Antibody mutations at the surface of TusD

The target was the sulfurtransferase complex subunit TusD from Pseudomonadota: MIYSLLVMSPPASGSSAATAARFAQALIEAGHSIRRVFFLDEGVTCASSLAVFPQDESSGLQAWVDLAERHGVDLVLCVSSALRYGMLDNTEAERHERPCASIHPRFTISGLGQLVDATATSDRLVTFGG

The starting antibody Fv, with each chain numbered sequentially, was: VH: QVQLQESGPGLVKPSETLSLTCTVSGFSRRNDFWHWVRQAPGKGLEWLGVILLFSYKMYNTPFTSRLTISVDTSKNQFSLKLSSVTAADTAVYYCARTGTYGLDHWGQGTLVTVSS VL: EIVLTQSPDFQSVTPKEKVTITCRASQSVSSDLHWYQQKPDQSPKLLIKHASELASGIPSRFSGSGSGTDFTLTINSLEAEDAATYYCQQDYLDPETFGQGTKLEIK

In silico complex, binder last:
Amino acid sequence: MIYSLLVMSPPASGSSAATAARFAQALIEAGHSIRRVFFLDEGVTCASSLAVFPQDESSGLQAWVDLAERHGVDLVLCVSSALRYGMLDNTEAERHERPCASIHPRFTISGLGQLVDATATSDRLVTFGG
Amino acid sequence: QVQLQESGPGLVKPSETLSLTCTVSGFSRRNDFWHWVRQAPGKGLEWLGVILLFSYKMYNTPFTSRLTISVDTSKNQFSLKLSSVTAADTAVYYCARTGTYGLDHWGQGTLVTVSS
Amino acid sequence: EIVLTQSPDFQSVTPKEKVTITCRASQSVSSDLHWYQQKPDQSPKLLIKHASELASGIPSRFSGSGSGTDFTLTINSLEAEDAATYYCQQDYLDPETFGQGTKLEIK
């Protein structure tokens, strides 16, 4: 089956973002594919390359990056959510006169059309958080 | 085939609440995006807001305090409420759907006039 | 908020001519730009989605191109039924916005 995920909860609070990353890994291990993971609202903070967590915690960033690099999973942040929460690529950082990008380069920033496309091209959409 | 039909009062008094319902028939899904758009007489199109997944909402900035979009899945309907209306809210109101890209289905539109 | 500026505002055209309408965004919208046709007293109709994809049921004389900030709608051989107002729309960044419209009339 082809899945897409919608992630709306941040890695810094609750367990929904961590659960989403584990679910994505389990889908791959079960022989399914992931068309897109779309990050919305506070979920966009999963992409932060600058967040610092205590040694006994993890943001889950490397898990998402591994999914993108090893399995070709498309990781997309909603542009308005990304801007609101300071999740910028080089282009948006320059446009808004910020010192640097704050997201890992395996994430891309795009509009809600990418979520619509994900639902139209997947067998299932699974939502985390909200 | 998805079909959209707006319904509600055509005349609303200033300071009251404009209330419209969009009835969806044909193919319909929780994954679609449901929009409200309006057009003042002789003017262009103005996006009001969208609801997706029956609960997540985004409103155009000037309307964030006055606008509510809601869904009744048992009736295949979504609704618009715009409070504290003035003559500036006189427009044709459209409901619309995004199923892939863009607003691919539109209702016929309903004129709402705000007048004493 | 992203402002979309269309050009021209109005054009009187002869049937069979090629017509070009432009839409410029105040900042990049990637390819998240769509074109609509609206005839008098009718709802808008989607013509071009995602910058260049022809919507279902739309004649092949319509085409779209562009990305980023500059987009073009082209009607290769205008027909009388194409007299309408044309709008571009972006859904890259909320709020979604429309251009001011381009009215085409037949000479």

All structures and binding effects described here were predicted by computation, not measured.

The first candidate was H:Asn31Leu + H:Thr98Ile + L:Tyr92Ala (H: and L: mark the heavy and light chains; unprefixed residues are the target's). H:Asn31 had touched Thr119 and H:Thr98 Val116, while L:Tyr92 lay against Val79 and Ser110 and hydrogen-bonded to Glu92. The combination likely disfavored complex formation strongly. No reliable bound structure emerged; losing the tyrosine's ring and hydroxyl was one plausible cause.

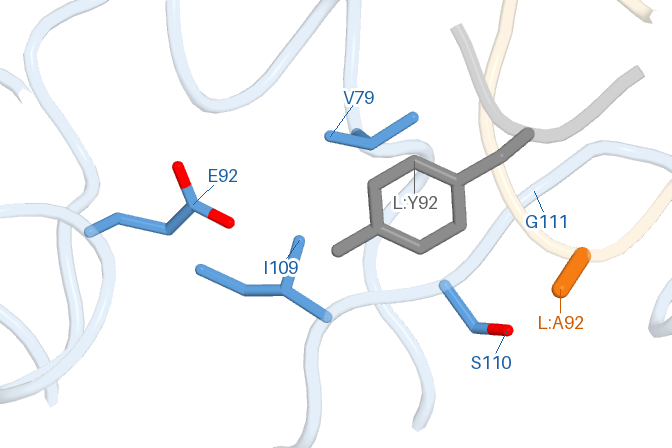
L:Tyr92Ala near Val79, Glu92 and Ser110, with the old side chain gray, the new one orange and target residues blue. Each close-up shows one of several predicted models, with close polar atoms joined by dashes; some don't hold up in repeat predictions, and the text doesn't count them.

In H:Asp32Leu + H:Gly99Glu + L:Ser31Glu, only the glycine had reached the target, grazing Val116 and Ala120. Under these mutations, predicted affinity moved upward, and the candidate became the parent sequence. H:Leu32 and H:Phe33 now met Thr119 in place of H:Asn31, H:Leu52 took over Leu112 from H:Phe33, and H:Arg29 hydrogen-bonded to the Asp123 backbone. Leucine probably suited the threonine's methyl group better than aspartate, although no mutation was isolated.

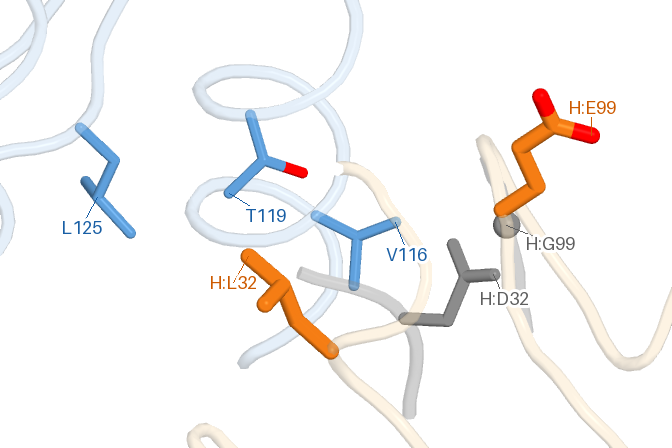
H:Gly99Glu and H:Asp32Leu with Val116, Thr119 and Leu125.

H:Leu52Lys + H:Tyr56Val + H:Tyr101Asp replaced residues resting, respectively, on Leu112, on Leu40 and Asp41, and on Gly113 and Asp117. Following these mutations, the modelled complex showed severely impaired binding. The antibody could not be placed reliably. Lysine beside nonpolar Leu112 and aspartate beside acidic Asp117 were both plausible mismatches.

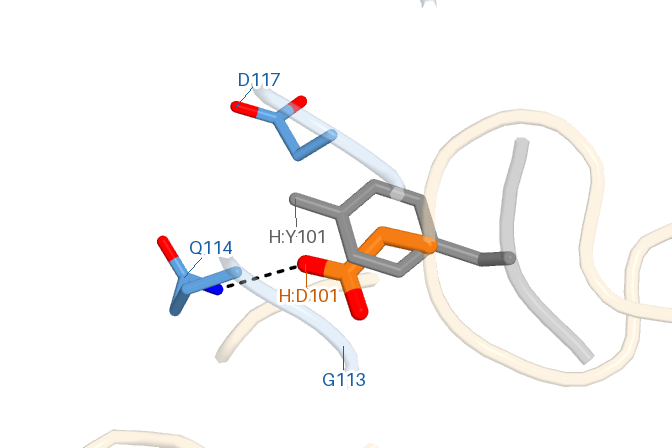
H:Tyr101Asp with Gly113, Gln114 and Asp117.

H:Thr100Ala + H:Tyr101Leu + L:Asp91Thr changed the tyrosine over Gly113 and Asp117, a threonine brushing Val116, Asp117 and Ala120, and an aspartate skimming Gly111 through Gly113. Binding-wise, this variant was predicted to be impaired. H:Leu101 kept Gly113 but lost Asp117, and the H:Arg29 bond disappeared. Leucine may have covered this helix less well than a flat ring.

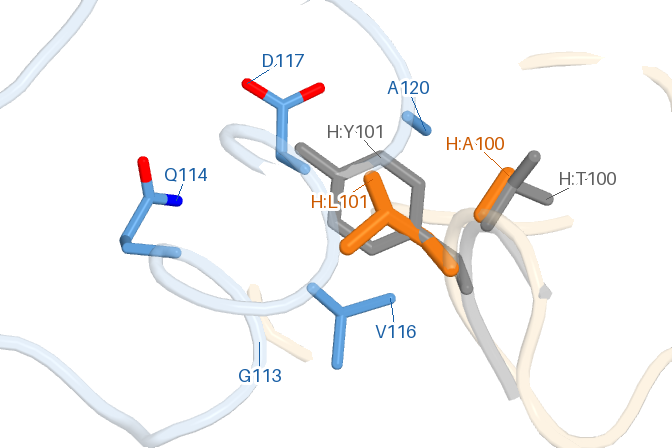
H:Tyr101Leu and H:Thr100Ala with Gly113, Val116, Asp117 and Ala120.

L:Ser28Gly + L:Leu93Val altered a serine that grazed Arg95 and a leucine seated on Val79 and Ser80. With the pair applied, contact with the target was expected to weaken. The glycine lost Arg95 and the valine retained only Val79, although H:Arg30 gained a bond to the Thr119 backbone. The smaller residues probably lacked the necessary reach.

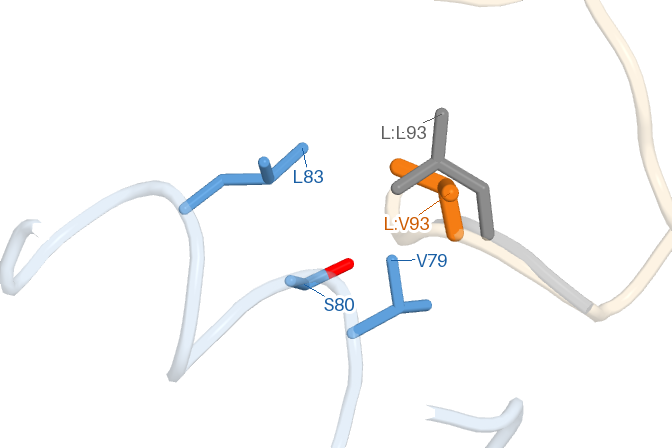
L:Leu93Val with Val79, Ser80 and Leu83.

H:Met58Trp + H:Glu99Asp changed two marginal contacts, the methionine's with Leu112 and the glutamate's with Val116, Thr119 and Ala120. The pair likely disfavored complex formation. H:Trp58 pressed against Leu40 and Leu112, H:Leu52 shifted from Leu112 to Leu115, H:Asp99 lost Thr119, and the H:Arg29 bond vanished. The bulky indole may have disturbed neighboring packing.

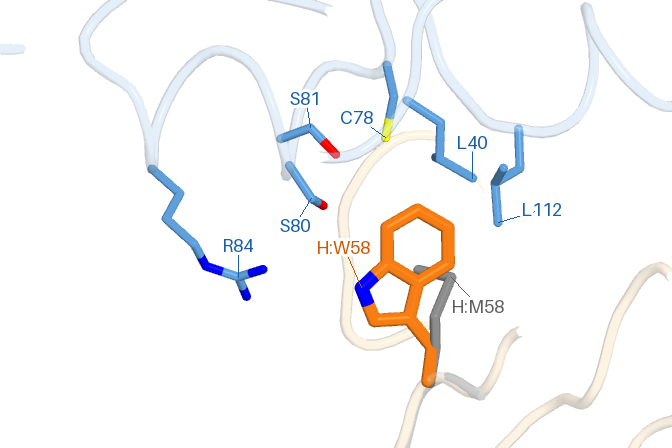
H:Met58Trp with Leu40, Ser80 and Leu112.

L:Asp91Ser + L:Asp94Lys removed two carboxylates. L:Asp91 had skimmed Gly111 through Gly113, and L:Asp94 had hydrogen-bonded to Ser80 through both backbone and side chain. Under these mutations, computed affinity moved downward. L:Lys94 kept only the backbone bond, and H:Arg29 lost Asp123. Lysine's charged side chain cannot accept a hydrogen bond from serine, which may have contributed.

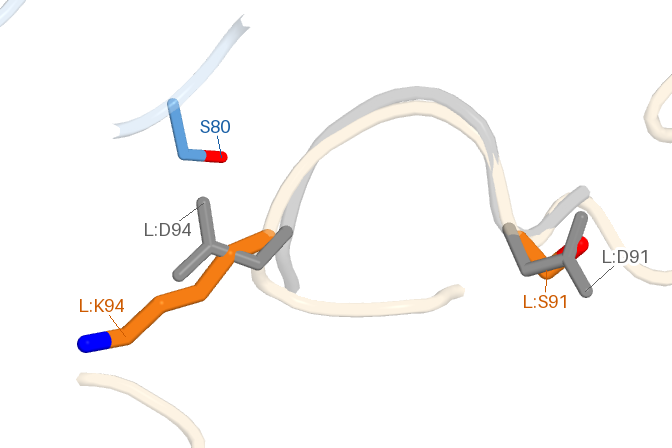
L:Asp91Ser and L:Asp94Lys with Ser80.

In H:Leu53Ile + L:Asp91Trp, the leucine had rested on the strand residues Leu6 and Leu125, and the aspartate lay loosely by Gly111 through Gly113. Following these mutations, the complex showed essentially unchanged predicted binding, and the parent sequence was retained. H:Ile53 traded Leu125 for Met8, L:Trp91 engaged Leu112 as H:Leu52 left it, and the H:Arg29 bond was lost. Gains and losses may have cancelled.

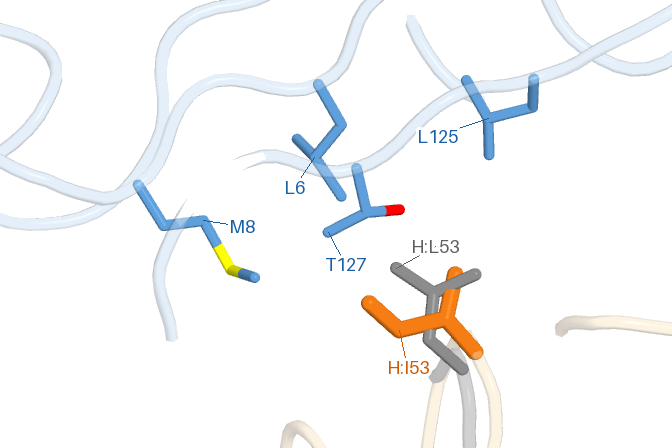
H:Leu53Ile with Leu6, Met8, Leu125 and Thr127.

H:Met58Ile + H:Leu103Ile replaced a methionine just reaching Leu112 and a leucine without lasting target contact. Binding-wise, the variant was predicted to be improved, and it became the parent sequence. Neither isoleucine added contacts. L:Asp94 settled against Ser80, while H:Arg29 lost Asp123 and H:Phe33 lost Thr119. These contacts did not explain the gain.

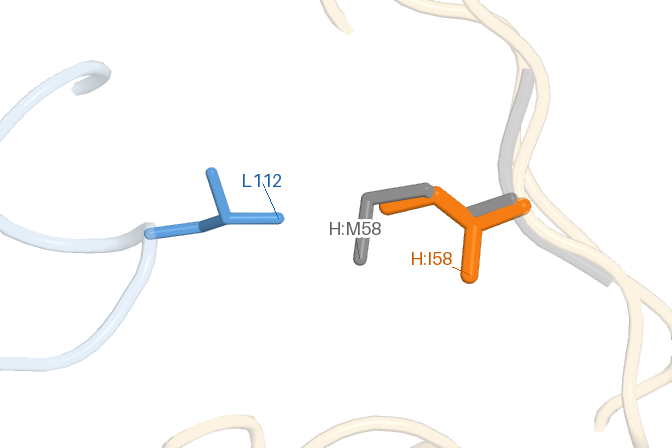
H:Met58Ile with Leu112.

H:Phe33Ile + H:Tyr101Ser removed two rings, the first lying on Leu115 and Val116, the second on Gly113 and Asp117. With both applied, contact with the target was expected to weaken greatly. H:Ile33 held only Val116, and H:Ser101 merely brushed it. A hydrogen bond gained between L:Tyr92 and Glu92 apparently could not offset the reduced coverage of the helix.

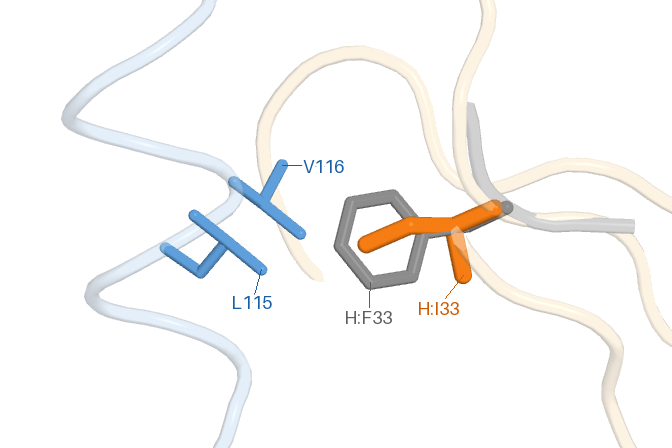
H:Phe33Ile with Leu115 and Val116.

H:Arg30Tyr + H:Tyr101Leu changed that same tyrosine and an arginine that, in this parent sequence, hydrogen-bonded to the backbone of Thr119, Ser122 and Asp123. The pair likely disfavored complex formation by a wide margin. H:Tyr30 made no lasting contact, and H:Leu101 only grazed Gly113 and Gln114. These losses probably outweighed new bonds from H:Tyr56 to Asp41 and L:Asp32 to Ser110.

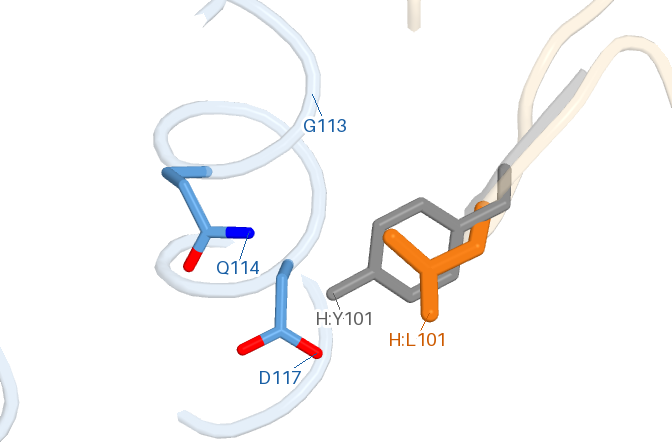
H:Tyr101Leu with Gly113, Gln114 and Asp117.

H:Trp34Ile + L:Ser28Trp changed two residues that had no persistent target contact in the parent sequence. Under these mutations, predicted affinity moved upward, and both were carried forward. L:Trp28 lay against Arg95, while H:Ile34 stayed out of contact. H:Arg29 bonded to the backbone of Thr119, Ser122 and Asp123, although H:Leu53 lost Leu6 and H:Tyr101 lost Asp117. A cation–π interaction between indole and arginine may have helped, as may a rearranged heavy-chain loop.

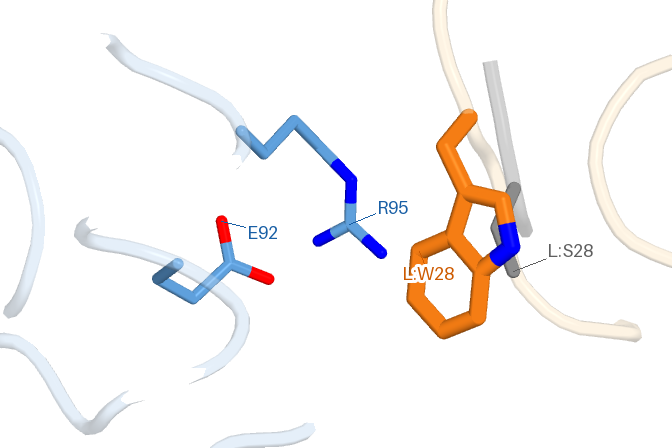
L:Ser28Trp with Glu92 and Arg95.

In H:Leu32His + H:Phe33Tyr + H:Glu99Met, the leucine had touched Thr119, the phenylalanine had covered Leu115, Val116 and Thr119, and the glutamate had brushed Val116 and Ala120. Following these mutations, the modelled complex showed greatly impaired binding. H:His32 lost contact, H:Tyr33 shifted to Leu112 and Val116, and H:Arg29 lost its backbone bonds, though hydrogen bonds to Asp41 and Gln114 appeared elsewhere. Added polarity may have unseated the loop.

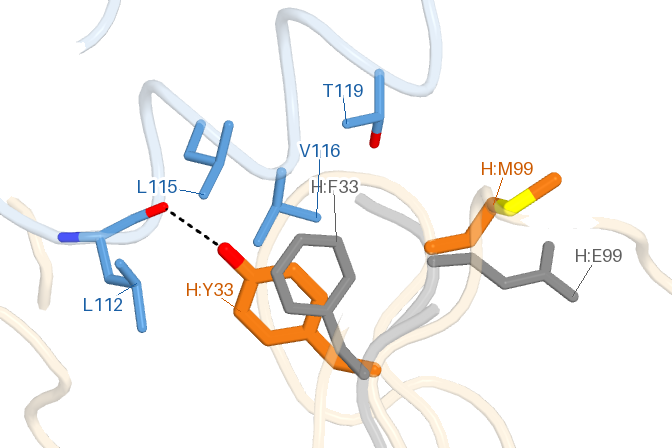
H:Phe33Tyr and H:Glu99Met with Leu112, Leu115, Val116 and Thr119.

H:Arg30Asn + H:Leu53Asn replaced an arginine now without steady contact and a leucine resting on Leu125. With these applied, contact with the target was expected to weaken. H:Asn30 grazed Thr119, H:Asn53 hydrogen-bonded to Thr127, H:Arg29 lost Asp123, and H:Tyr101 regained Asp117. The new polar bond was probably poor compensation for nonpolar packing on the strand.

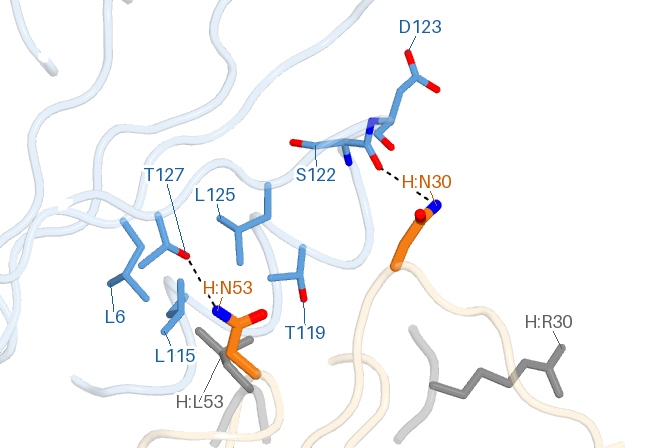
H:Leu53Asn and H:Arg30Asn with Thr119, Leu125 and Thr127.

H:Leu53Ile + H:Glu99Asp altered the leucine on Leu125 and the glutamate skimming Val116 and Ala120. Binding-wise, the variant was predicted to be about unchanged, and it was not adopted. Both new residues kept those contacts, presumably because their chemistry was conserved. H:Arg29 again lost Asp123 and H:Tyr101 regained Asp117, suggesting that this exchange cost little.

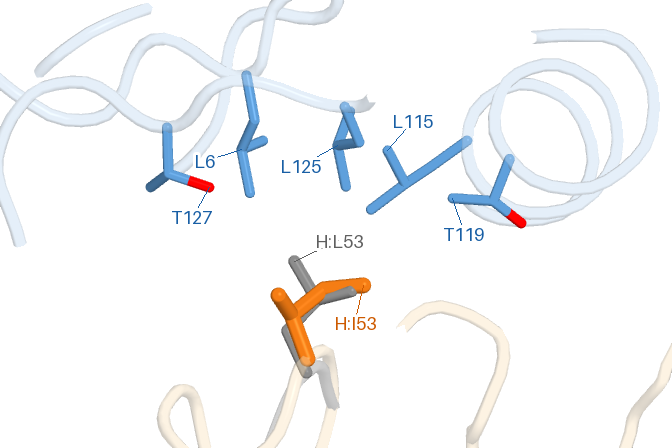
H:Leu53Ile with Leu6, Leu115 and Leu125.

In H:Arg29Asp + H:Leu52Glu + H:Thr100Val, the arginine had bonded to the backbone of Thr119, Ser122 and Asp123, the leucine had covered Leu112, and the threonine had brushed Val116. The combination likely disfavored complex formation sharply. No dependable bound arrangement was found. Aspartate cannot donate side-chain hydrogen bonds to backbone carbonyls, and glutamate is costly to bury against leucine, so either could have contributed.

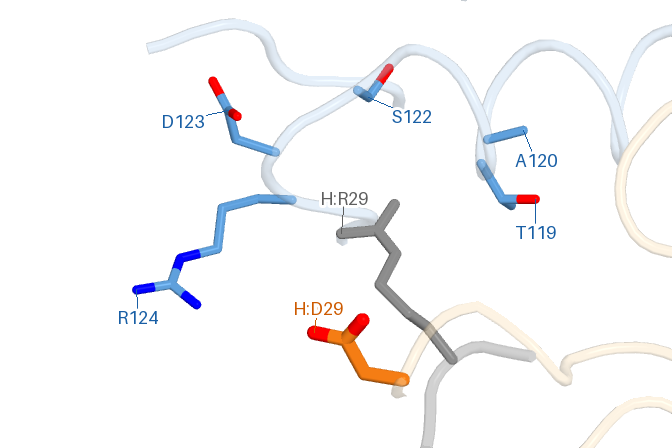
H:Arg29Asp with Thr119, Ser122 and Asp123.

The best design overall, predicted to bind far better than the start and modelled with a confident interface, carried H:Asp32Leu + H:Trp34Ile + H:Met58Ile + H:Gly99Glu + H:Leu103Ile + L:Ser28Trp + L:Ser31Glu. Its sequence was: VH: QVQLQESGPGLVKPSETLSLTCTVSGFSRRNLFIHWVRQAPGKGLEWLGVILLFSYKIYNTPFTSRLTISVDTSKNQFSLKLSSVTAADTAVYYCARTETYGIDHWGQGTLVTVSS VL: EIVLTQSPDFQSVTPKEKVTITCRASQWVSEDLHWYQQKPDQSPKLLIKHASELASGIPSRFSGSGSGTDFTLTINSLEAEDAATYYCQQDYLDPETFGQGTKLEIK

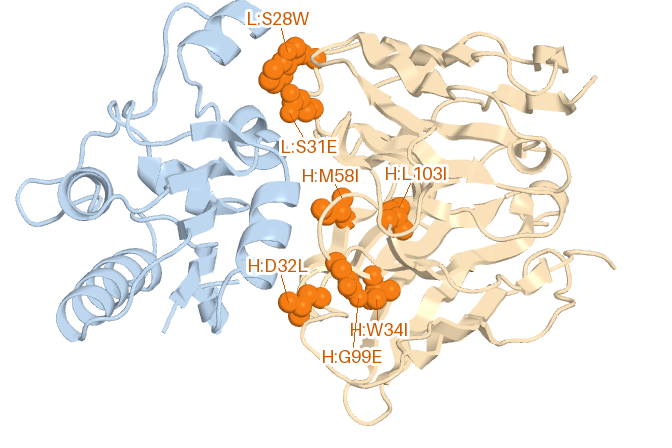
The whole final complex, with the target pale blue, the binder pale orange and side chains differing from the start as orange spheres.

The predictions favored a binder that covered the target helix from Leu112 to Thr119 with largely nonpolar surfaces: leucines at H:32 and H:52, phenylalanine at H:33, threonine at H:98 and tyrosine at H:101. On the neighboring strands, they favored leucine or isoleucine at H:53 near Leu125 and retained H:Tyr56 by Leu40 and Asp41. They also favored an arginine, H:Arg29 in the best design, donating hydrogen bonds to the backbone at the helix's end. On the light chain, the preferred set was L:Trp28 against Arg95, L:Tyr92 by Val79, Ser110 and Glu92, L:Leu93 across Val79 and Ser80, and L:Asp94 at Ser80.

The predictions disfavored candidates that replaced H:Phe33 or H:Tyr101, put charge at H:52 or a polar group at H:53, shortened L:Tyr92 or L:Leu93, or reversed the charge at H:29 or L:94. Because mutations always came in groups, each of these single-position preferences remained an inference.